Side-chain edits at an antibody interface with a Nudix hydrolase domain

The target was a Nudix hydrolase domain-containing protein from Rhodobacterales, possibly a single domain of it, and the binder was an antibody Fv.

Target sequence: MGRPISGAKLALFVGDRLATMLRDDGPNMKWPNYWDLPGGGWEEGETPLQCALRETQEELNLAIDPGIVRWGRDYGATSGNITWFFAAHVPAETAQDIALGDEGQAWDLMDVQTFLDHDMVVPLFKPRLRDYLAGVRSAEF

Starting binder: VH: QVQLQESGPGLVKPSQTLSLTCSFSGFSVSSSYLDAGWIRQPSGKGLEWLAHIYSPDRIYYNPSLKSRLTISKDTSKNQVSLKITSVTAADTAVYFCAHLDEAIIGFDYWGQGTLVTVSS VL: DIQMTQSTSSLSASVGDRVTITCRASQSIQDLLNWYQQKPGKAVKLLIYYADDLQSGVPSRFSGSGSGTDYTLTISSLQQEDFATYFCQQKDPRTGTFGQGTKLEIK

Structure prediction before any mutation:
């Protein structure tokens, strides 16, 4: 039975734009001051999808119905752990409901190409997002 | 598999412009653009990053050499080029091109290098 | 303008040894650090990126560690093919400063 799960991320499309958060600036922070996607560390007893959606609620104040998440893939981390990357789409009007949680400096809705070309986006998400956009088959989840 | 090959003059006289070309081959259909950089190594010395270029054409230079460097790419030929103006003996080195992987921010594939000697 | 220092220019070890190579940045680089291997007559090879992530195809005896200004490359059981010069690099999207290199010689 697979390698340990370390976390999950959600590429959440609000209309045609991607919901992002600016990470905090701390001395022991991974990727300080980089734009991040909603998601985070796995907690015992949850599925990877539950992890991504719990973190999305905590970080952006959005309660996403698990039933609308129709794409996800597991990716091997170099540490030997597995991370999941999900994609979901919500109406553009959902932007009115976004509120930054306790962590992070800001949120933004980015055009997809802006995200992919941005020097200060956490770079590991870029090939995963490209997989989704290219129509790579979803894993079961 | 990605392969890179440097092409250069071998010998350049002082005060002239050194021109180098890196040719890429072996891309998969899903390969990204020609993100690449140039690194040099004088004999018996360490590696010195010179410049790199992203897709689309975002360009960064080593600040100590910026006034003399020009990096460019020609996607129709799968080539990335570097020019260094006003060369001196200090520019004698092996010159490497390397592919820049945007996801890891690292030079993941390197050419074998080409020696350029600046001499009268 | 970040400076990268590999204070040991040359290091000797025997096959089977655990070897560590250190690299120090002039200021915090927040894990934006790569390790490369250069062997005579071969293309330079990326080993480690982002301080501790192992590049595909690199043997698991190689690992990276460190944070802030101090970083380490470890070879857990040295093999004959590991004699080479090792470079650290501070790399972010806009810069790419290398350390001076550490030559690893097999006894």
């Amino acid at each position: 039975m697979g390698r340990p799960i370390s976390g999950a991320k959600l590429a959440l499309f609000v209309g045609d734009r991607l919901a992002t958060m600016l990470r905090d600036d701390g001395p022991n922070m991974k990727w300080p001051n980089y734009w991040d996607l909603p998601g985070g560390g796995w907690e015992e007893g949850e599925t990877p999808l539950q992890c991504a959606l719990r973190e999305t609620q905590e970080e952006l104040n959005l309660a996403i119905d698990p039933g609308i998440v129709r794409w996800g893939r597991d990716y091997g981390a170099t540490s030997g752990n597995i991370t999941w990357f999900f994609a979901a789409h919500v109406p553009a009007e959902t932007a009115q409901d976004i509120a930054l949680g306790d962590e992070g400096q800001a949120w933004d809705l980015m055009d997809v190409q802006t995200f992919l070309d941005h020097d200060m986006v956490v770079p590991l998400f870029k090939p995963r997002l490209r997989d989704y956009l290219a129509g790579v088959r979803s894993a079961e989840f | 598999q990605v392969q890179l090959q440097e092409s250069g003059p071998g010998l350049v006289k002082p005060s002239q412009t050194l021109s180098l070309t890196c040719s890429f081959s072996g891309f998969s259909v899903s390969s990204s653009y020609l993100d690449a950089g140039w690194i040099r190594q004088p004999s018996g010395k360490g590696l010195e990053w010179l410049a790199h270029i992203y897709s689309p054409d975002r360009i960064y230079y080593n600040p100590s050499l910026k006034s003399r460097l020009t990096i460019s790419k020609d996607t129709s030929k799968n080539q990335v080029s570097l020019k260094i103006t006003s060369v001196t003996a200090a520019d004698t080195a092996v010159y490497f091109c390397a592919h820049l992987d945007e996801a890891i921010i690292g030079f993941d594939y390197w050419g074998q290098g080409t020696l350029v000697t600046v001499s009268s | 303008d970040i400076q990268m220092t590999q204070s040991t220019s040359s290091l000797s070890a025997s096959v089977g040894d655990r070897v560590t190579i250190t690299c120090r940045a002039s200021q915090s680089i927040q894990d934006l650090l790569n390790w490369y291997q250069q062997k005579p007559g071969k293309a330079v090879k990326l080993l480690i990126y982002y301080a501790d992530d192992l590049q595909s195809g690199v043997p698991s005896r190689f690992s990276g560690s460190g944070s802030g200004t101090d970083y380490t490359l470890t070879i857990s059981s040295l093999q004959q093919e590991d004699f080479a010069t090792y470079f650290c690099q501070q790399k972010d999207p806009r810069t790419g400063t290398f350390g001076q290199g550490t030559k690893l010689e097999i006894k």

Residues were numbered sequentially along each chain, without an antibody numbering scheme. On the target, the site included a loop carrying Lys30, Trp31 and Pro32, the loop residues Thr78 and Asp119, and a helical stretch from Pro123 to Arg130. All structures were computed, as was every judgment of whether an edit raised, lowered or preserved binding; nothing was measured. Each trial edited the incumbent, the best design so far.

Trial 1 made light-chain Y50P+P93L, and as a result much predicted affinity was lost. Tyr50, in CDR-L2, had rested against target Trp31 and hydrogen-bonded to its backbone, while Pro93, in CDR-L3, had touched target Asp119. The variant could not be placed reliably on the target, and neither edit could be blamed alone.

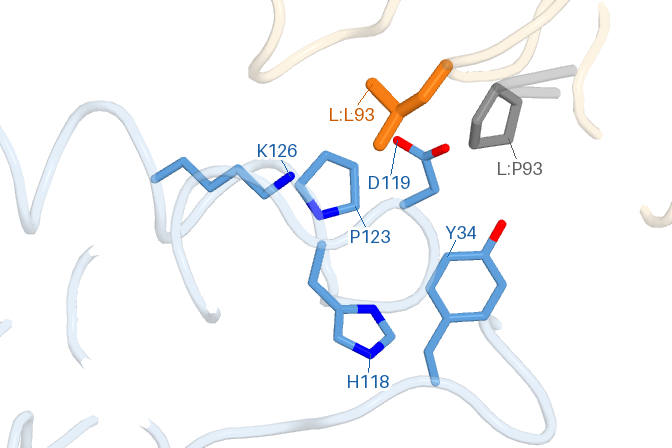
Light-chain P93L near target Tyr34, Asp119 and Pro123, with the old side chain gray, the new one orange and target residues blue. Throughout, dashed lines are the polar contacts of just the one model drawn; the text goes by what most predictions agree on, which may be fewer bonds.

In trial 2, light-chain L32H produced tighter predicted binding than the starting design. Leu32, in CDR-L1, had lain against target Trp31. Histidine kept that contact and also reached target Tyr34, hydrogen-bonding to it. A compact polar ring plausibly suited these two aromatic neighbors, and the edit was carried forward.

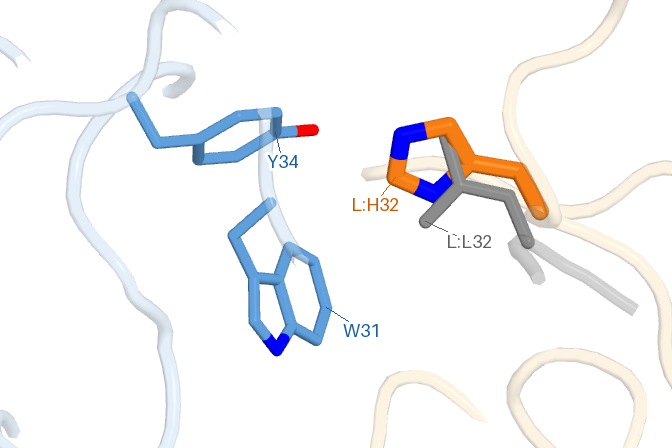
Light-chain L32H beside target Trp31 and Tyr34.

Versus the incumbent, the heavy-chain Y60W variant of trial 3 was predicted to be much the weaker binder. Tyr60, in CDR-H2, had hydrogen-bonded to target Asp119. Tryptophan's extra bulk and missing hydroxyl may have spoiled that pairing, though no dependable model of the complex emerged.

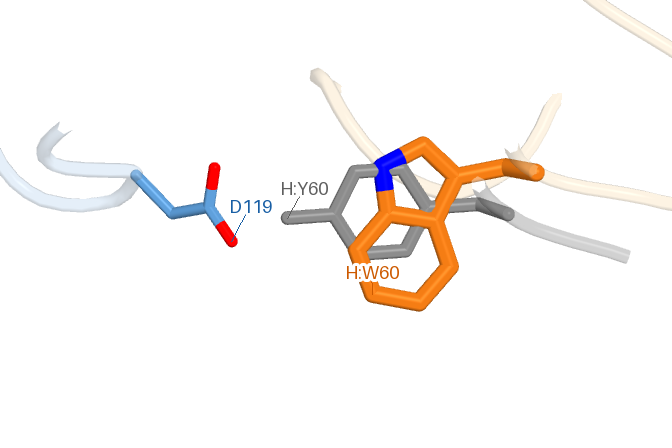
Heavy-chain Y60W beside target Asp119.

For light-chain D31K+Y50V, trial 4, the modelled interface bound better. In CDR-L1, Asp31 had lacked a steady partner, whereas lysine lay along target Asn28 and hydrogen-bonded to its backbone. Val50 still touched target Lys30 and Trp31, although the tyrosine's hydrogen bond disappeared, as did the one from light-chain His32 to target Tyr34. Both edits were kept, but this trial could not divide the credit.

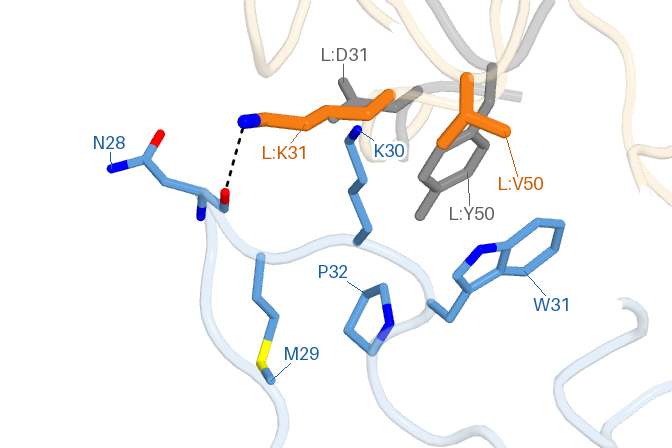
Light-chain D31K+Y50V along the target loop from Asn28 to Pro32.

Trial 5, the light-chain reversion V50Y, greatly weakened predicted binding. Both hydrogen bonds returned, but light-chain Gln30 and Lys31 stopped packing against target Pro32 and Asn28, respectively, and light-chain Asp52 lost its salt bridge to target Lys30. With Lys31 present, valine thus mattered in its own right, perhaps because a smaller side chain let its neighbors settle against the target loop.

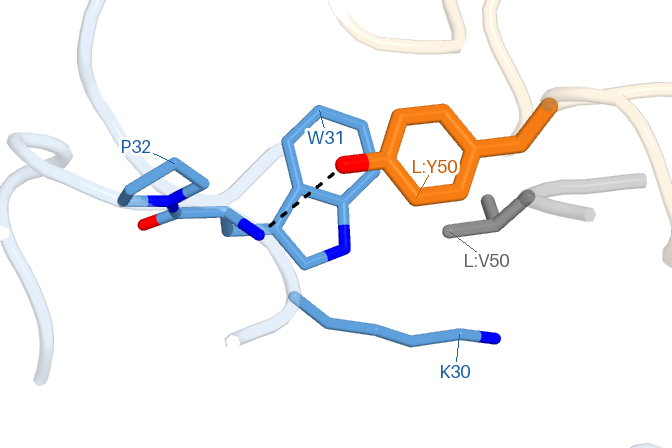
Light-chain V50Y beside target Lys30, Trp31 and Pro32.

The computed verdict on heavy-chain Y54G, trial 6, was reduced binding. This CDR-H2 tyrosine had only grazed target Asp119, and glycine made no lasting contact. Yet heavy-chain Arg58 also lost its packing with target Asp117, and heavy-chain Glu102 with target Lys126. The ring may have braced nearby residues, or glycine may have made the loop too flexible.

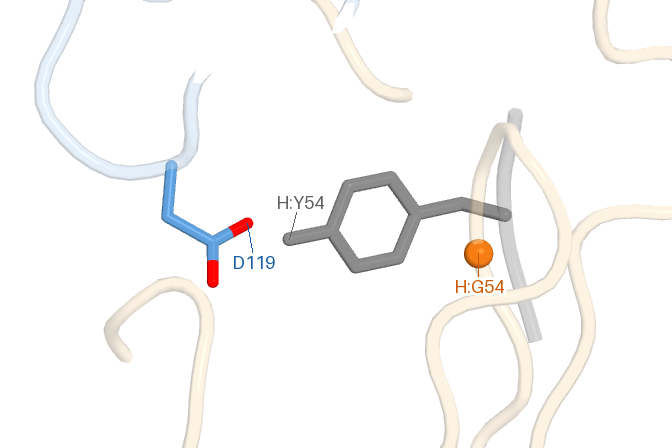
Heavy-chain Y54G near target Asp119.

Trial 7 combined heavy-chain D57R + light-chain V50Y, and predicted affinity fell as a result. Neither residue at position 57, in CDR-H2, held on to the target. Tyr50 again restored the two hydrogen bonds, while packing with target Pro32 and Asn28 again vanished. The drop was milder than for V50Y alone, possibly because the salt bridge to target Lys30 survived and heavy-chain Glu102 gained one to target Lys126.

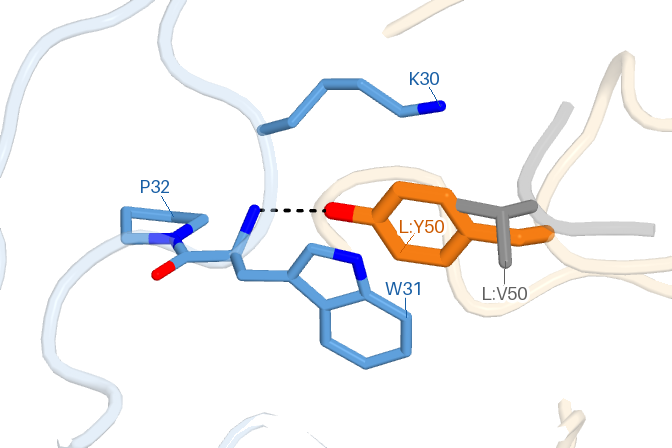
Light-chain V50Y with target Lys30, Trp31 and Pro32.

In trial 8, light-chain Y49R produced far looser predicted binding than the incumbent. Although a framework residue, Tyr49 had both touched and hydrogen-bonded to target Thr78. A flexible, charged arginine was presumably a poor substitute for the flat ring, but the modelled complex was too uncertain to show its contacts.

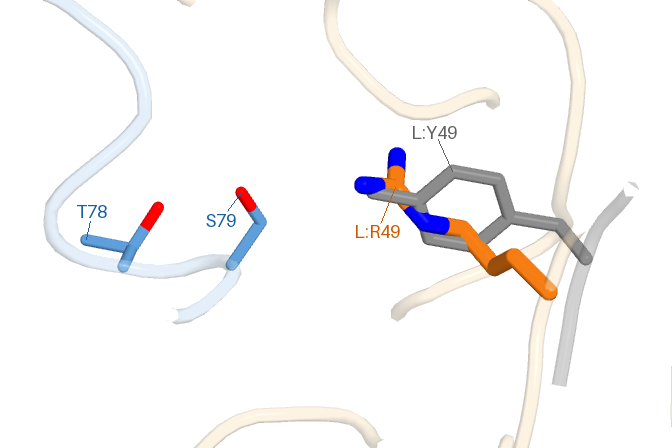
Light-chain Y49R near target Thr78 and Ser79.

The heavy-chain P56A+E102K variant of trial 9 was expected to be a far weaker binder than the incumbent. Pro56, in CDR-H2, had touched target Asp117. Glu102, in CDR-H3, had leaned on target Lys126 and formed a salt bridge with target Arg130. Lysine there would have faced two positive residues, making repulsion a reasonable suspect, but the edits came together and yielded no trustworthy structure.

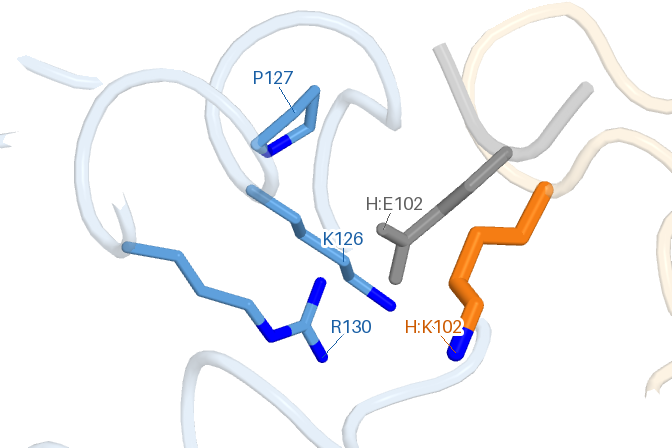
Heavy-chain E102K near target Lys126, Pro127 and Arg130.

With heavy-chain A103L, trial 10, the interface was computed to bind far worse. Ala103, in CDR-H3, had nestled against target Leu124 and Pro127, close enough for a backbone-to-backbone hydrogen bond with the former. Such a close approach probably left no room for leucine, and the variant found no convincing placement.

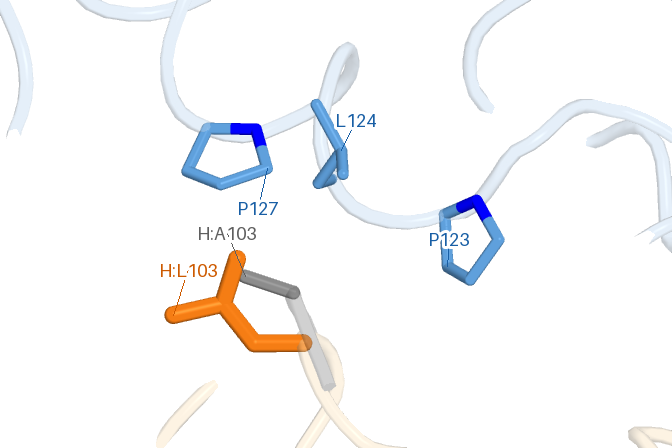
Heavy-chain A103L beside target Pro123, Leu124 and Pro127.

Trial 11, heavy-chain E102Q, weakened predicted binding. The salt bridge to target Arg130 became a hydrogen bond, and contact with target Lys126 was lost. Elsewhere, heavy-chain Tyr54 settled against target Asp119, while heavy-chain Arg58 no longer packed against target Asp117. Because glutamine nearly matched glutamate in shape, the result pointed to the value of the negative charge itself.

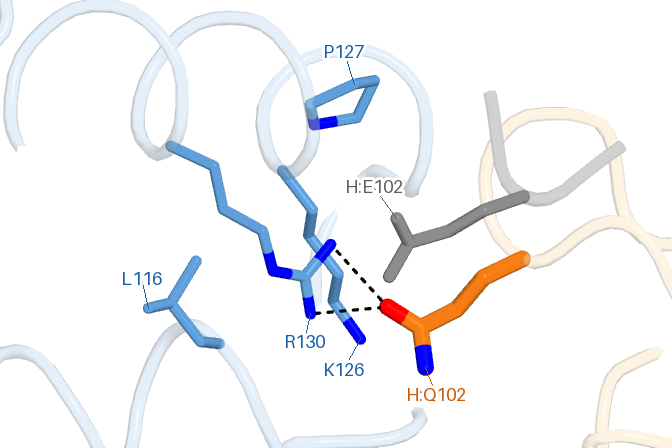
Heavy-chain E102Q with target Leu116, Lys126, Pro127 and Arg130.

The computed verdict on heavy-chain D35A, trial 12, was improved binding, and the edit was retained. Neither aspartate nor alanine at this CDR-H1 position steadily touched the target. Heavy-chain Glu102 exchanged packing against target Lys126 for a salt bridge, while heavy-chain Pro56 lost contact with target Asp117. The benefit seemed indirect, and the contacts did not establish its cause.

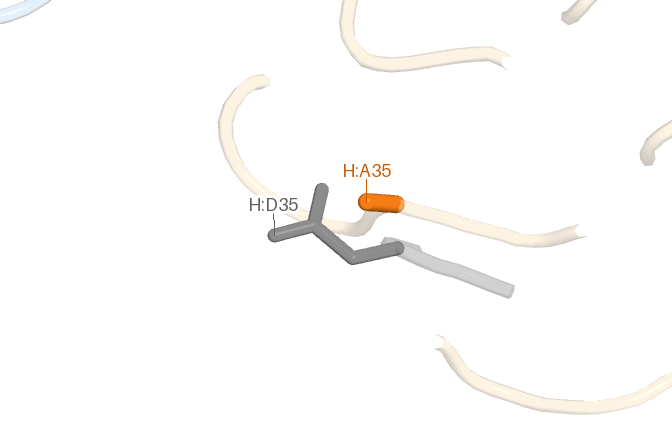
Heavy-chain D35A, with no target residue close enough to be drawn.

Trial 13 made light-chain H32F+V50Y, resulting in a large loss of predicted affinity. Phenylalanine touched target Trp31 and Tyr34 as histidine had. Tyr50 regained its hydrogen bond to the backbone of target Trp31, and light-chain Lys31 once more parted from target Asn28. Since V50Y alone had been costly, the effect of phenylalanine remained unresolved.

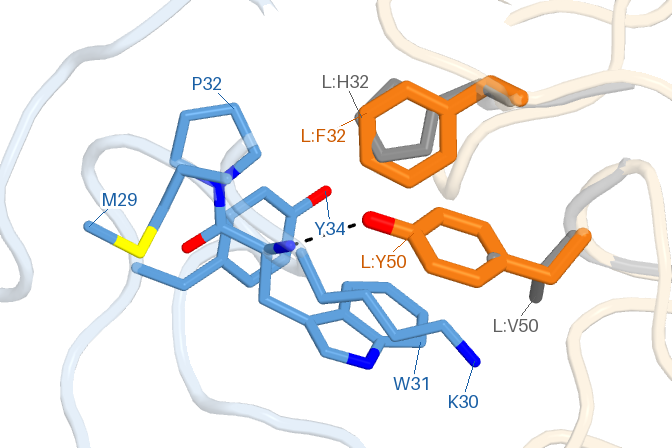
Light-chain H32F+V50Y near target Lys30, Trp31 and Tyr34.

In trial 14, light-chain R94Q produced predicted binding about equivalent to the incumbent's, and was not adopted. This CDR-L3 residue stayed against target Asp119, trading a salt bridge for a hydrogen bond. The charge may have been dispensable because heavy-chain Arg58 and Tyr60 also engaged that aspartate.

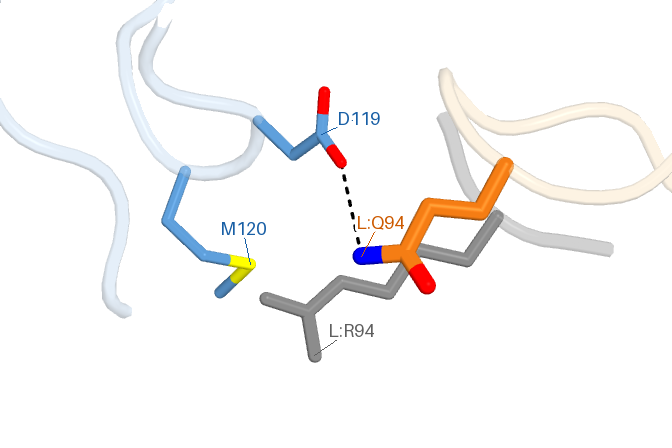
Light-chain R94Q beside target Asp119 and Met120.

The best design overall carried light-chain D31K+L32H+Y50V and heavy-chain D35A. Its interface was modelled with confidence, and it was predicted to bind far better than the start.

Final binder: VH: QVQLQESGPGLVKPSQTLSLTCSFSGFSVSSSYLAAGWIRQPSGKGLEWLAHIYSPDRIYYNPSLKSRLTISKDTSKNQVSLKITSVTAADTAVYFCAHLDEAIIGFDYWGQGTLVTVSS VL: DIQMTQSTSSLSASVGDRVTITCRASQSIQKHLNWYQQKPGKAVKLLIYVADDLQSGVPSRFSGSGSGTDYTLTISSLQQEDFATYFCQQKDPRTGTFGQGTKLEIK

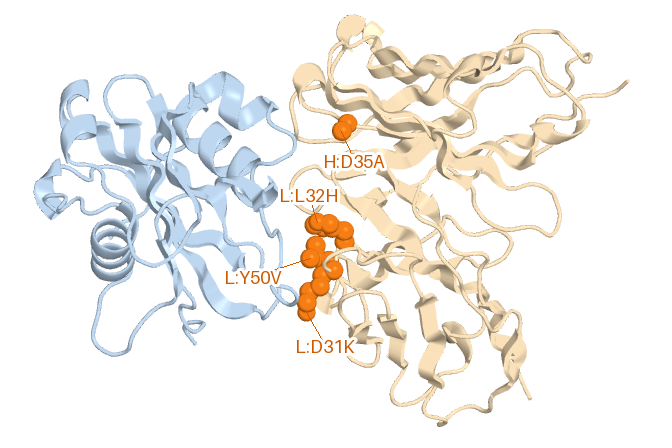
The whole final complex, with the target pale blue, the binder pale orange and side chains that differ from the start as orange spheres.

Along the target surface from Asn28 to Tyr34, the predictions favored light-chain His32 and a compact Val50, accompanied by Lys31. At target Thr78 and Asp119 they favored hydrogen-bonding tyrosines, light-chain Tyr49 and heavy-chain Tyr60 respectively, while light-chain position 94 accepted either arginine or glutamine. Against the target helix they favored a negative heavy-chain Glu102 and a small Ala103, with heavy-chain Tyr54 and Ala35 apparently helping indirectly. They disfavored extra bulk at heavy-chain positions 60 and 103, loss of the charge at heavy-chain 102, arginine at light-chain 49, and a return to light-chain Tyr50, whose added hydrogen bond came with lost contacts around it.